Engineer: A phenylalanine closes a helix near the C-terminus of our target, a bacterial nucleotidyl transferase of the AbiEii/AbiGii toxin family. The binder is a nanobody.

The target sequence is: MSILHHQAIKHALSHFNLTYLQEHNILFGGGTRIALDLDEYRTSIDIDFLCPNKKSYRAVRTQVSSNSLGELVASPLTFLREIRSDRDAVRTFIKSNGCNIKLEFVSFDNYNLQAEVQPKWNVPIIDVNSCFITKLLANADRFREPVKKDIVDLIKMYEAWGEPNNLVWDEVDSHYGSAGYNSLRDALNAIANDPLCLEKTFDVCEINHSESNNIIALATEWNELIEGSENFFTP

The starting nanobody is: QLQLVESGGGLVQAGGSMRLSCAASRNLYLVLMGWHRQAPGKQRELVAKILADETEYADSVKGRFTISRDNTKNTVYLQMNSLKVEDTAVYYCAALASSGEYGYWGQGTQVTVSS

Predicted starting complex, target first:
């Protein structure tokens, strides 16, 4: 089931105009960019383009009408509703290979997000550091919610890419202060002490039993390492 | 599971140099990593530790040993200069756990300093 949804996502992405997106710094991000890159460990059905500055978002807005994405696409998409635009985002739903996909272009002003050198899936993608930035901010907002996609994504990113580096923390801290780090620590600690807190998340995200066990083990490992390190240089 | 693998040990003459490597299965920037050693018949002792860019050394090795890391290779190094016979030991790489003790260890690599 998850493979069919991700095939529908990749098919939809193939309709976008890579040249226009690259020229204007319009970057594929969010949970689906991460899930596709990390062996599709969970179902993710949204397409999120991040516009890291006002020029980038304006380049989206100049192309969009109620029924067209203009030069944002190189071939037509099937829209399930009128395209809505406001100061912060362009939003619609599309149909691809029998799947309904939420499509957004989001103003992400004043964040230092970067593209990977090479596009994937016919679109420019955010780089590893930018994945960490956006997910740490999202986790800080949402880690207390019953469905905890962001901490699961952060754990899979830790497995694949290791810990966020200082550039990531500098950016997160400049927007959220210590809340980015503290929410990561608190979310990992909650999982380590009560892995059942992820049961609803595993069900909603269609994460299989083997991967669920792996995620819990990684959260426990990362929690232990964080706790061990917090007093390293305390006199 | 986090895996730590040491390499670079061997036989060296007193006054010589050697570099040990600890390859981690993932990048551990905000994790306290340490080198420990155990000589025959002695207790295991901390040699050096690193967290991010901050380092600390046992008095017996200050000025002679340098711990460093290369995050592009997920590797922590111990550069050992001016080696003494007393530095002969099995050297272990480790990561600090929540207990305040090192909970993740490599297999060890033998360093033998001959006179």
């Amino acid at each position: 089931m998850s493979i069919l949804h991700h095939q529908a996502i990749k098919h939809a992405l193939s309709h976008f105009n890579l040249t226009y997106l690259q020229e204007h710094n319009i970057l594929f991000g969010g949970g689906t960019r991460i899930a596709l890159d990390l062996d599709e460990y969970r179902t993710s059905i949204d397409i999120d383009f991040l516009c890291p500055n006002k020029k980038s978002y304006r380049a989206v807005r100049t192309q969009v009408s109620s029924n067209s994405l203009g030069e944002l696409v190189a071939s037509p998409l099937t829209f399930l509703r009128e395209i809505r635009s406001d100061r912060d985002a362009v939003r619609t739903f599309i149909k691809s290979n029998g799947c309904n996909i939420k499509l957004e272009f989001v103003s992400f002003d004043n964040y230092n997000l970067q593209a990977e050198v090479q596009p994937k899936w016919n679109v420019p993608i955010i780089d590893v550091n930018s994945c960490f930035i956006t997910k740490l901010l999202a986790n800080a907002d949402r880690f207390r919610e019953p469905v905890k996609k962001d901490i699961v994504d952060l754990i899979k990113m830790y497995e694949a890419w290791g810990e966020p580096n200082n550039l990531v923390w500098d950016e997160v801290d400049s927007h959220y202060g210590s809340a980015g780090y503290n929410s990561l620590r608190d979310a990992l600690n909650a999982i380590a002490n009560d892995p059942l807190c992820l049961e609803k998340t595993f069900d909603v995200c269609e994460i299989n039993h083997s991967e669920s066990n792996n995620i819990i083990a990684l959260a426990t490992e990362w929690n232990e390492l964080i706790e061990g390190s917090e007093n390293f240089f305390t006199p | 599971q986090l895996q730590l693998v040491e390499s670079g040990g061997g036989l060296v003459q007193a006054g010589g140099s050697m570099r040990l490597s600890c390859a981690a299965s993932r990048n551990l920037y905000l994790v306290l990593m340490g080198w420990h050693r155990q000589a025959p018949g002695k207790q295991r002792e901390l040699v050096a530790k690193i967290l991010a860019d901050e380092t600390e050394y046992a008095d017996s090795v200050k000025g002679r040993f340098t711990i460093s890391r290369d995050n592009t290779k997920n590797t922590v190094y111990l550069q050992m200069n001016s080696l003494k016979v007393e530095d002969t030991a099995v050297y272990y790489c480790a990561a600090l756990a929540s207990s305040g003790e090192y909970g993740y260890w490599g297999q060890g690599t033998q360093v033998t300093v001959s006179s």

How should I read the comparisons?

Analyst: Every rise, fall or tie, like every structure, is computed rather than measured. Each design is compared with the parent, the best design so far. Numbering runs sequentially along each chain, with no antibody scheme. The starting nanobody has no reliable pose on the target.

Engineer: What do the binder mutations K49D in CDR2 and L96M in CDR3 do?

Analyst: Predicted affinity falls. One reverses a charge and the other makes a hydrophobic side chain more flexible, but neither parent nor variant docks convincingly, so contacts cannot explain the result.

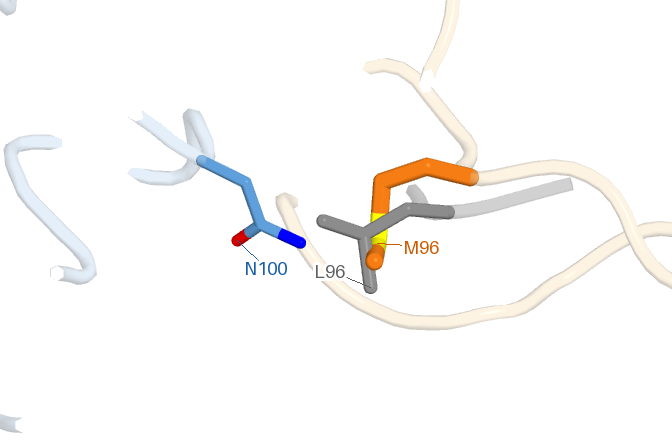
L96M near target N100, with the old binder laid onto the new pose, the old side chain in gray, the new in orange and the target in blue. Here and below, any dashes link polar atoms that lie close in one sampled model; the text counts only contacts that most of the models share.

Engineer: And N27S in CDR1 with Y104L in CDR3?

Analyst: Predicted affinity falls here too. Both side chains shrink, and again there is no dependable pose to interpret. The starting sequence remains the parent.

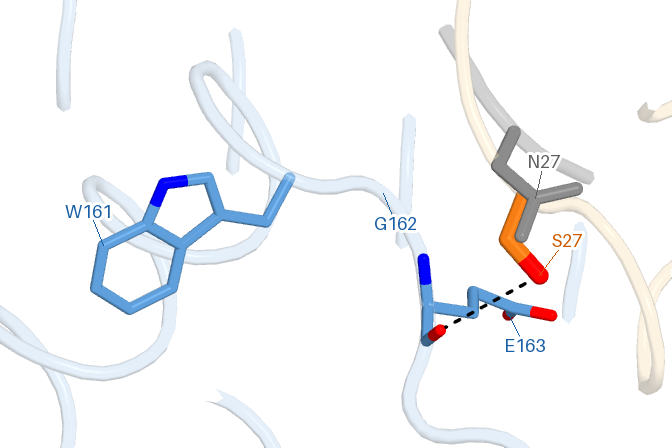
N27S beside target W161, G162 and E163.

Engineer: What about L32V in CDR1?

Analyst: It brings a large rise in predicted affinity. The nanobody now takes a well-defined pose, with V32 resting against target S229 and F232. Valine is a carbon shorter than leucine, so it may fit where the longer chain crowds the helix. This design becomes the parent.

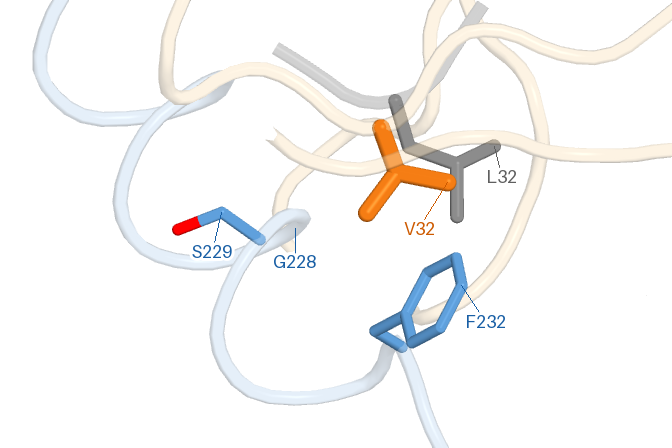
L32V with target G228, S229 and F232.

Engineer: How does R26S in CDR1 fare with L96I?

Analyst: Predicted affinity falls steeply. In the parent, R26 lies against target Y158 and G162 and forms a salt bridge with E221, while binder L96 meets target G228 and N231. The variant has no settled pose. Serine lacks arginine's reach and charge, a plausible cause, though isoleucine's different branching could also matter.

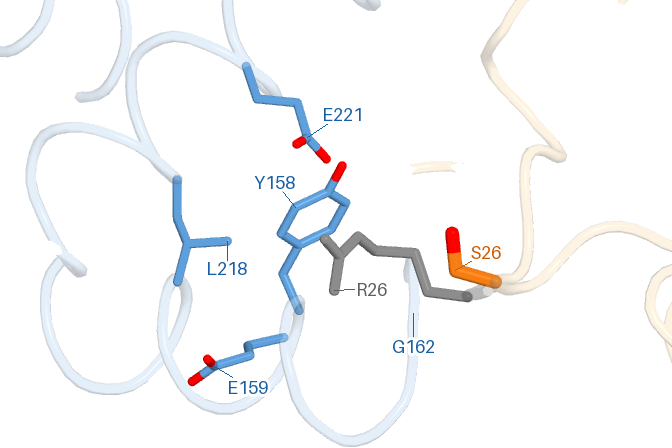
R26S among target Y158, G162 and E221.

Engineer: What happens with L30D, also in CDR1?

Analyst: There is a large fall in predicted affinity. The parent's L30 sits against target W169 and hydrogen bonds through its backbone to target E163. With aspartate, the binder can no longer be placed reliably. A carboxylate probably suits neither the tryptophan's nonpolar surface nor the nearby glutamate.

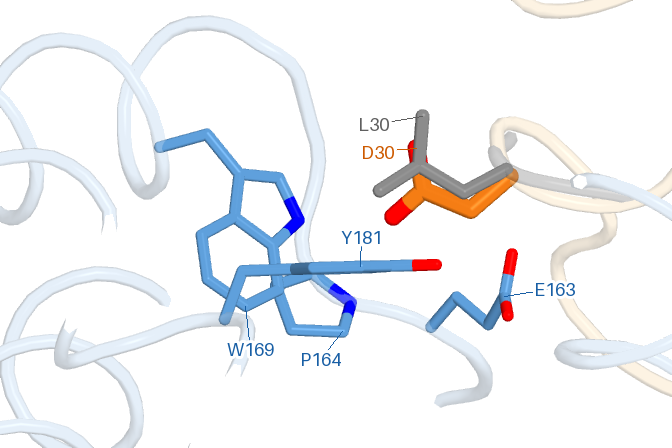
L30D, laid onto the parent's pose, near target E163, W169 and Y181.

Engineer: Take R26V together with L51E in CDR2.

Analyst: Predicted affinity falls sharply, and the pose becomes uncertain. Valine cannot reproduce the salt bridge from R26 to target E221, and glutamate puts a charge where L51 leans on target F232. Either could be responsible.

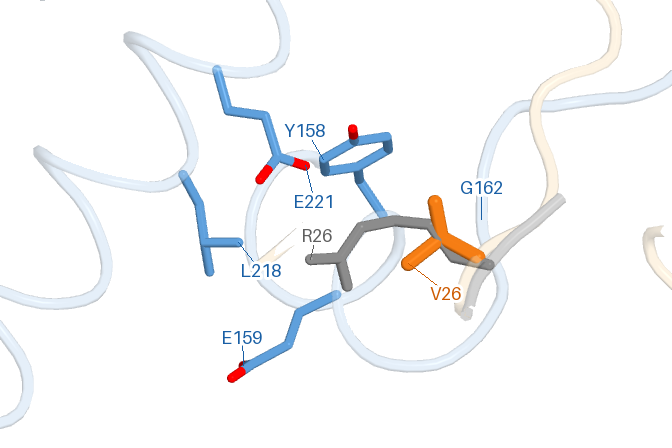
R26V, laid onto the parent's pose, near target Y158, G162 and E221.

Engineer: What comes of E56G in CDR2 and A97L in CDR3?

Analyst: Predicted affinity rises. E56 rests on target F232, which glycine only grazes. A97 brushes target E224 and G228, and leucine extends that light contact to L225 and N231. Meanwhile binder S98 and Y104 stop packing against target E224 and E221, respectively. These contacts do not readily explain the gain, though shedding a negative charge near an acidic site may help. Both mutations carry forward.

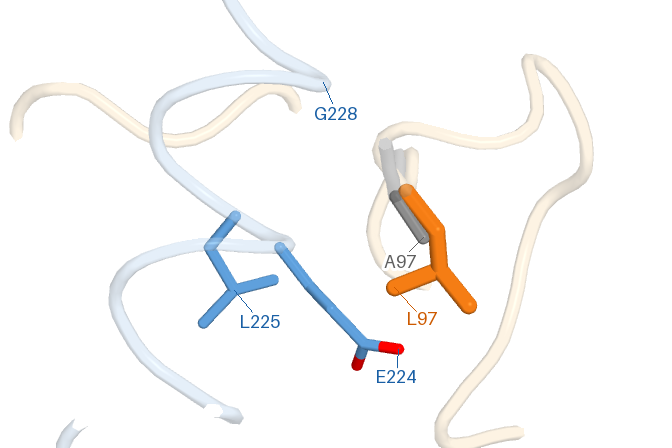
A97L alongside target E224, L225 and G228.

Engineer: And Y29T with M33L, both in CDR1?

Analyst: The pair raises predicted affinity. Y29 lies across target N165, N166 and W169. Threonine gives up that packing, keeps the backbone hydrogen bond to target E163 and adds a bond to the backbone of P164. Binder L30 also gains contact with target E163 and I226. Position 33 has no persistent target contact before or after, so any effect there is presumably indirect. The credit cannot be divided, and both enter the parent.

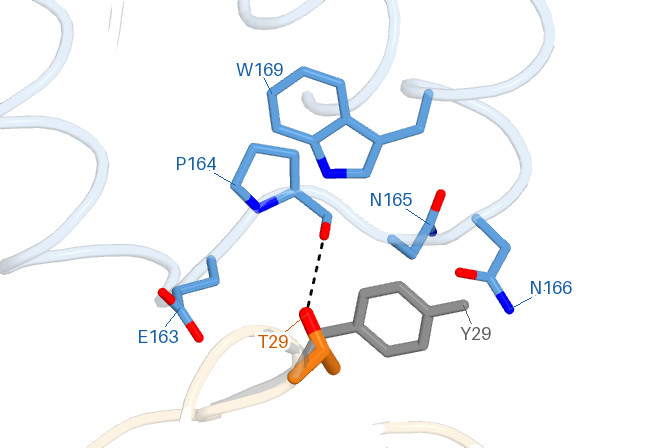
Y29T with target E163, P164, N165, N166 and W169.

Engineer: Suppose T29Y restores the tyrosine, alongside S98K in CDR3.

Analyst: Predicted affinity rises again. Y29 recovers its earlier packing. K98 keeps serine's backbone hydrogen bonds to target E224 and N231 and its contact with E227, then adds packing against E224 and a salt bridge with E227. Binder L30 loses its newly gained contacts, and Y104 loses a hydrogen bond to target E224. A long, positive side chain plausibly suits this acidic helix, although its effect is not isolated from tyrosine's. This is the new parent.

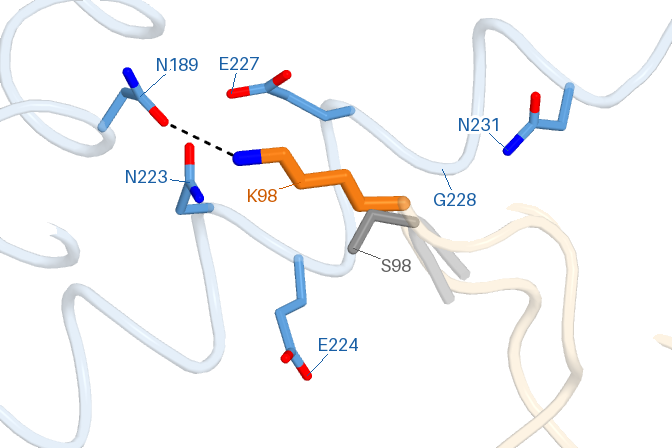
S98K near target E224, E227 and N231.

Engineer: How about L30V with L96V?

Analyst: Predicted affinity falls a long way. L30 reaches target W169 and Y181, whereas valine loses both rings, despite backbone hydrogen bonds to target E163 and S229. V96 gives up leucine's contact with target N231 and merely skims G228. Binder Y29 also slips off target W169. Valine may simply be too short at one or both positions.

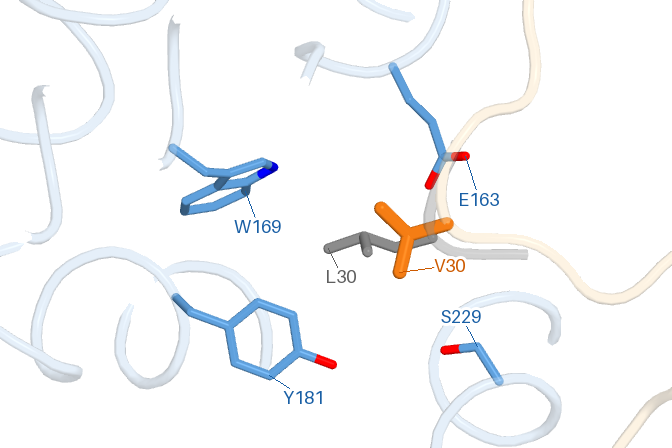
L30V amid target E163, W169, Y181 and S229.

Engineer: What does K49G do when paired with L96M?

Analyst: The result is a steep fall in predicted affinity. K49 lies along target F232 and hydrogen bonds to its backbone, while glycine hardly reaches it. Methionine at 96 meets target S229 instead of N231. Binder L46 picks up target F232 and F233, but binder Y29, L30 and E54 each lose an aromatic contact. Losing lysine's hold on the helix end is a likely contributor.

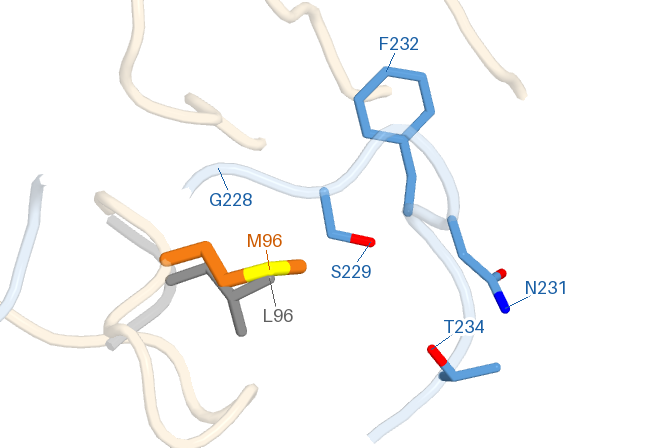
L96M beside target S229, N231 and F232.

Engineer: And Y29F with L96P?

Analyst: Predicted affinity falls. Phenylalanine keeps the contacts that tyrosine makes, which points suspicion toward proline. P96 sits against target G228 and S229 instead of N231, and neighboring binder L97 loses its backbone hydrogen bond to N231. Proline's constrained backbone may reshape CDR3, and new backbone bonds from binder V31 and V32 apparently do not compensate.

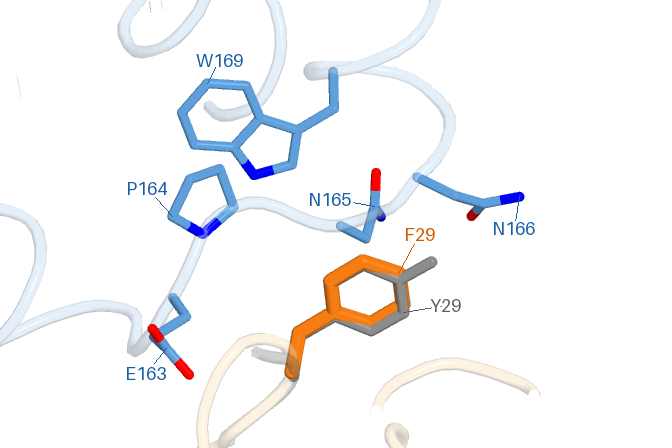
Y29F with target E163, N165, N166 and W169.

Engineer: What follows from V32M and K49M?

Analyst: A large fall in predicted affinity. Both methionines still touch target F232. However, M32 trades valine's packing against target S229 for a backbone hydrogen bond, and M49 cannot make lysine's bond to the F232 backbone. Binder E54 also leaves F232. Together with the leucine comparison, this suggests limited room at 32, though the change at 49 could account for the fall.

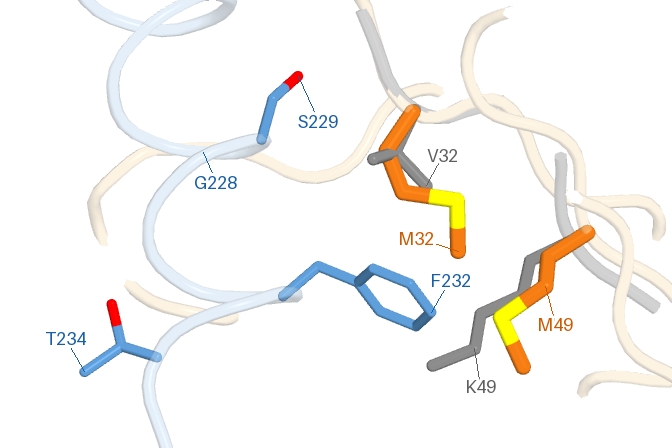
V32M and K49M near target G228, S229, F232 and T234.

Engineer: What about L51V alone?

Analyst: Predicted affinity is essentially unchanged. Leucine touches target S229 and F232, and valine keeps only F232, while binder V31 gains a backbone hydrogen bond to target E163. A smaller hydrophobic side chain seems sufficient here. The parent keeps L51.

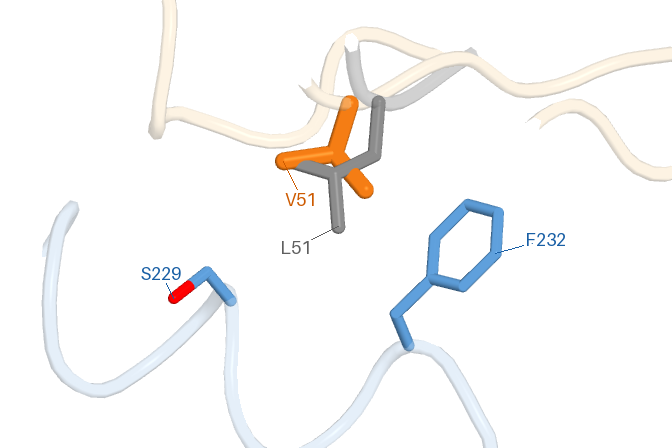
L51V next to target S229 and F232.

Engineer: How do E54R in CDR2 and Y104M compare with the parent?

Analyst: They leave predicted affinity about level. Arginine lies against target F232 and F233 as glutamate does, and methionine takes over tyrosine's contact with target L225. The charge at 54 seems to matter little, unless the two mutations offset each other. Neither is kept.

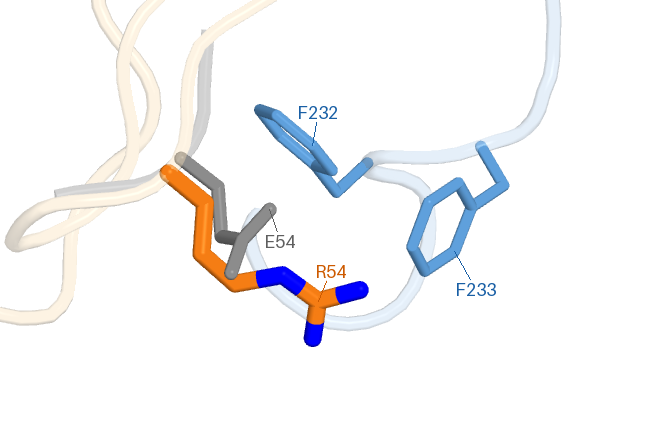
E54R beside target F232 and F233.

Engineer: And Y104R by itself?

Analyst: Predicted affinity holds roughly steady. Tyrosine's contact with target L225 disappears, and arginine only brushes E224, against which binder L97 now packs. The ring at 104 appears dispensable in this setting, but the parent stays as it is.

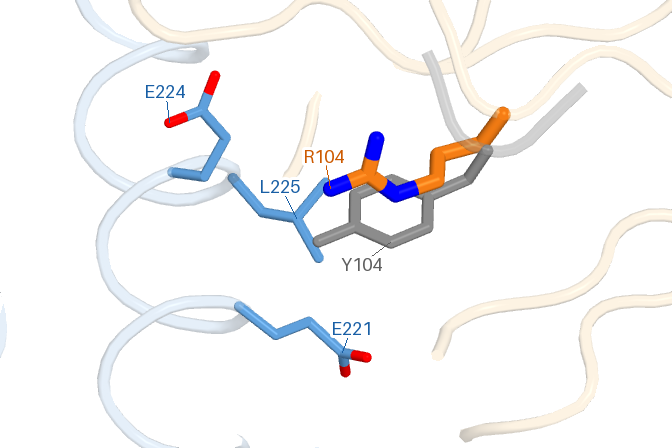
Y104R with target E221, E224 and L225.

Engineer: What is the effect of V31H in CDR1 with L96Q?

Analyst: Predicted affinity falls heavily. V31 rests on target L225. Histidine keeps that contact and adds hydrogen bonds to target E163 and the L225 backbone, but binder N27 and Y29 lose their backbone bonds to E163. Q96 makes only glancing contacts where leucine packs against target N231. Histidine may displace CDR1 from its pairing with E163, and glutamine may be too polar for its position.

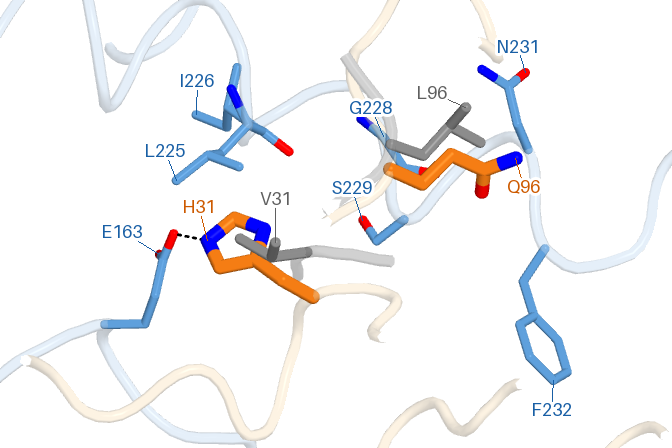
V31H and L96Q among target E163, L225, G228, N231 and F232.

Engineer: Which design comes out best overall?

Analyst: The one carrying L32V, M33L, E56G, A97L and S98K. Its predicted affinity is far above that of the start, and its modelled interface is well defined.

Its sequence is: QLQLVESGGGLVQAGGSMRLSCAASRNLYLVVLGWHRQAPGKQRELVAKILADETGYADSVKGRFTISRDNTKNTVYLQMNSLKVEDTAVYYCAALLKSGEYGYWGQGTQVTVSS

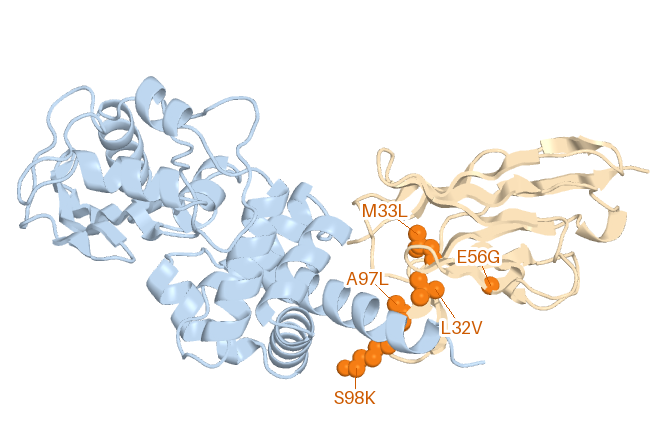
The whole final complex, with the target in pale blue, the binder in pale orange and the side chains that differ from the start as orange spheres.

Engineer: So what does this target want from a binder?

Analyst: The predictions favor a compact valine at binder position 32, against target S229 and F232, and a leucine at 30 that reaches target W169 and Y181. Single mutations support both choices. The rest of CDR1 supplies backbone hydrogen bonds to target E163 and a salt bridge from R26 to target E221.

With less certainty, because the mutations come in pairs, they favor long, positive side chains at binder positions 26, 49 and 98, facing target E221, the F232 backbone and E227, respectively. They also favor keeping L96 against target N231, since every design that replaces it falls in predicted affinity, though always with a second mutation present.

Binder positions 51, 54 and 104 look more forgiving, with 51 best kept hydrophobic. The predictions argue against an acidic or shortened side chain at 30, a longer one at 32, and new contacts that come at the cost of CDR1's backbone bonds to target E163.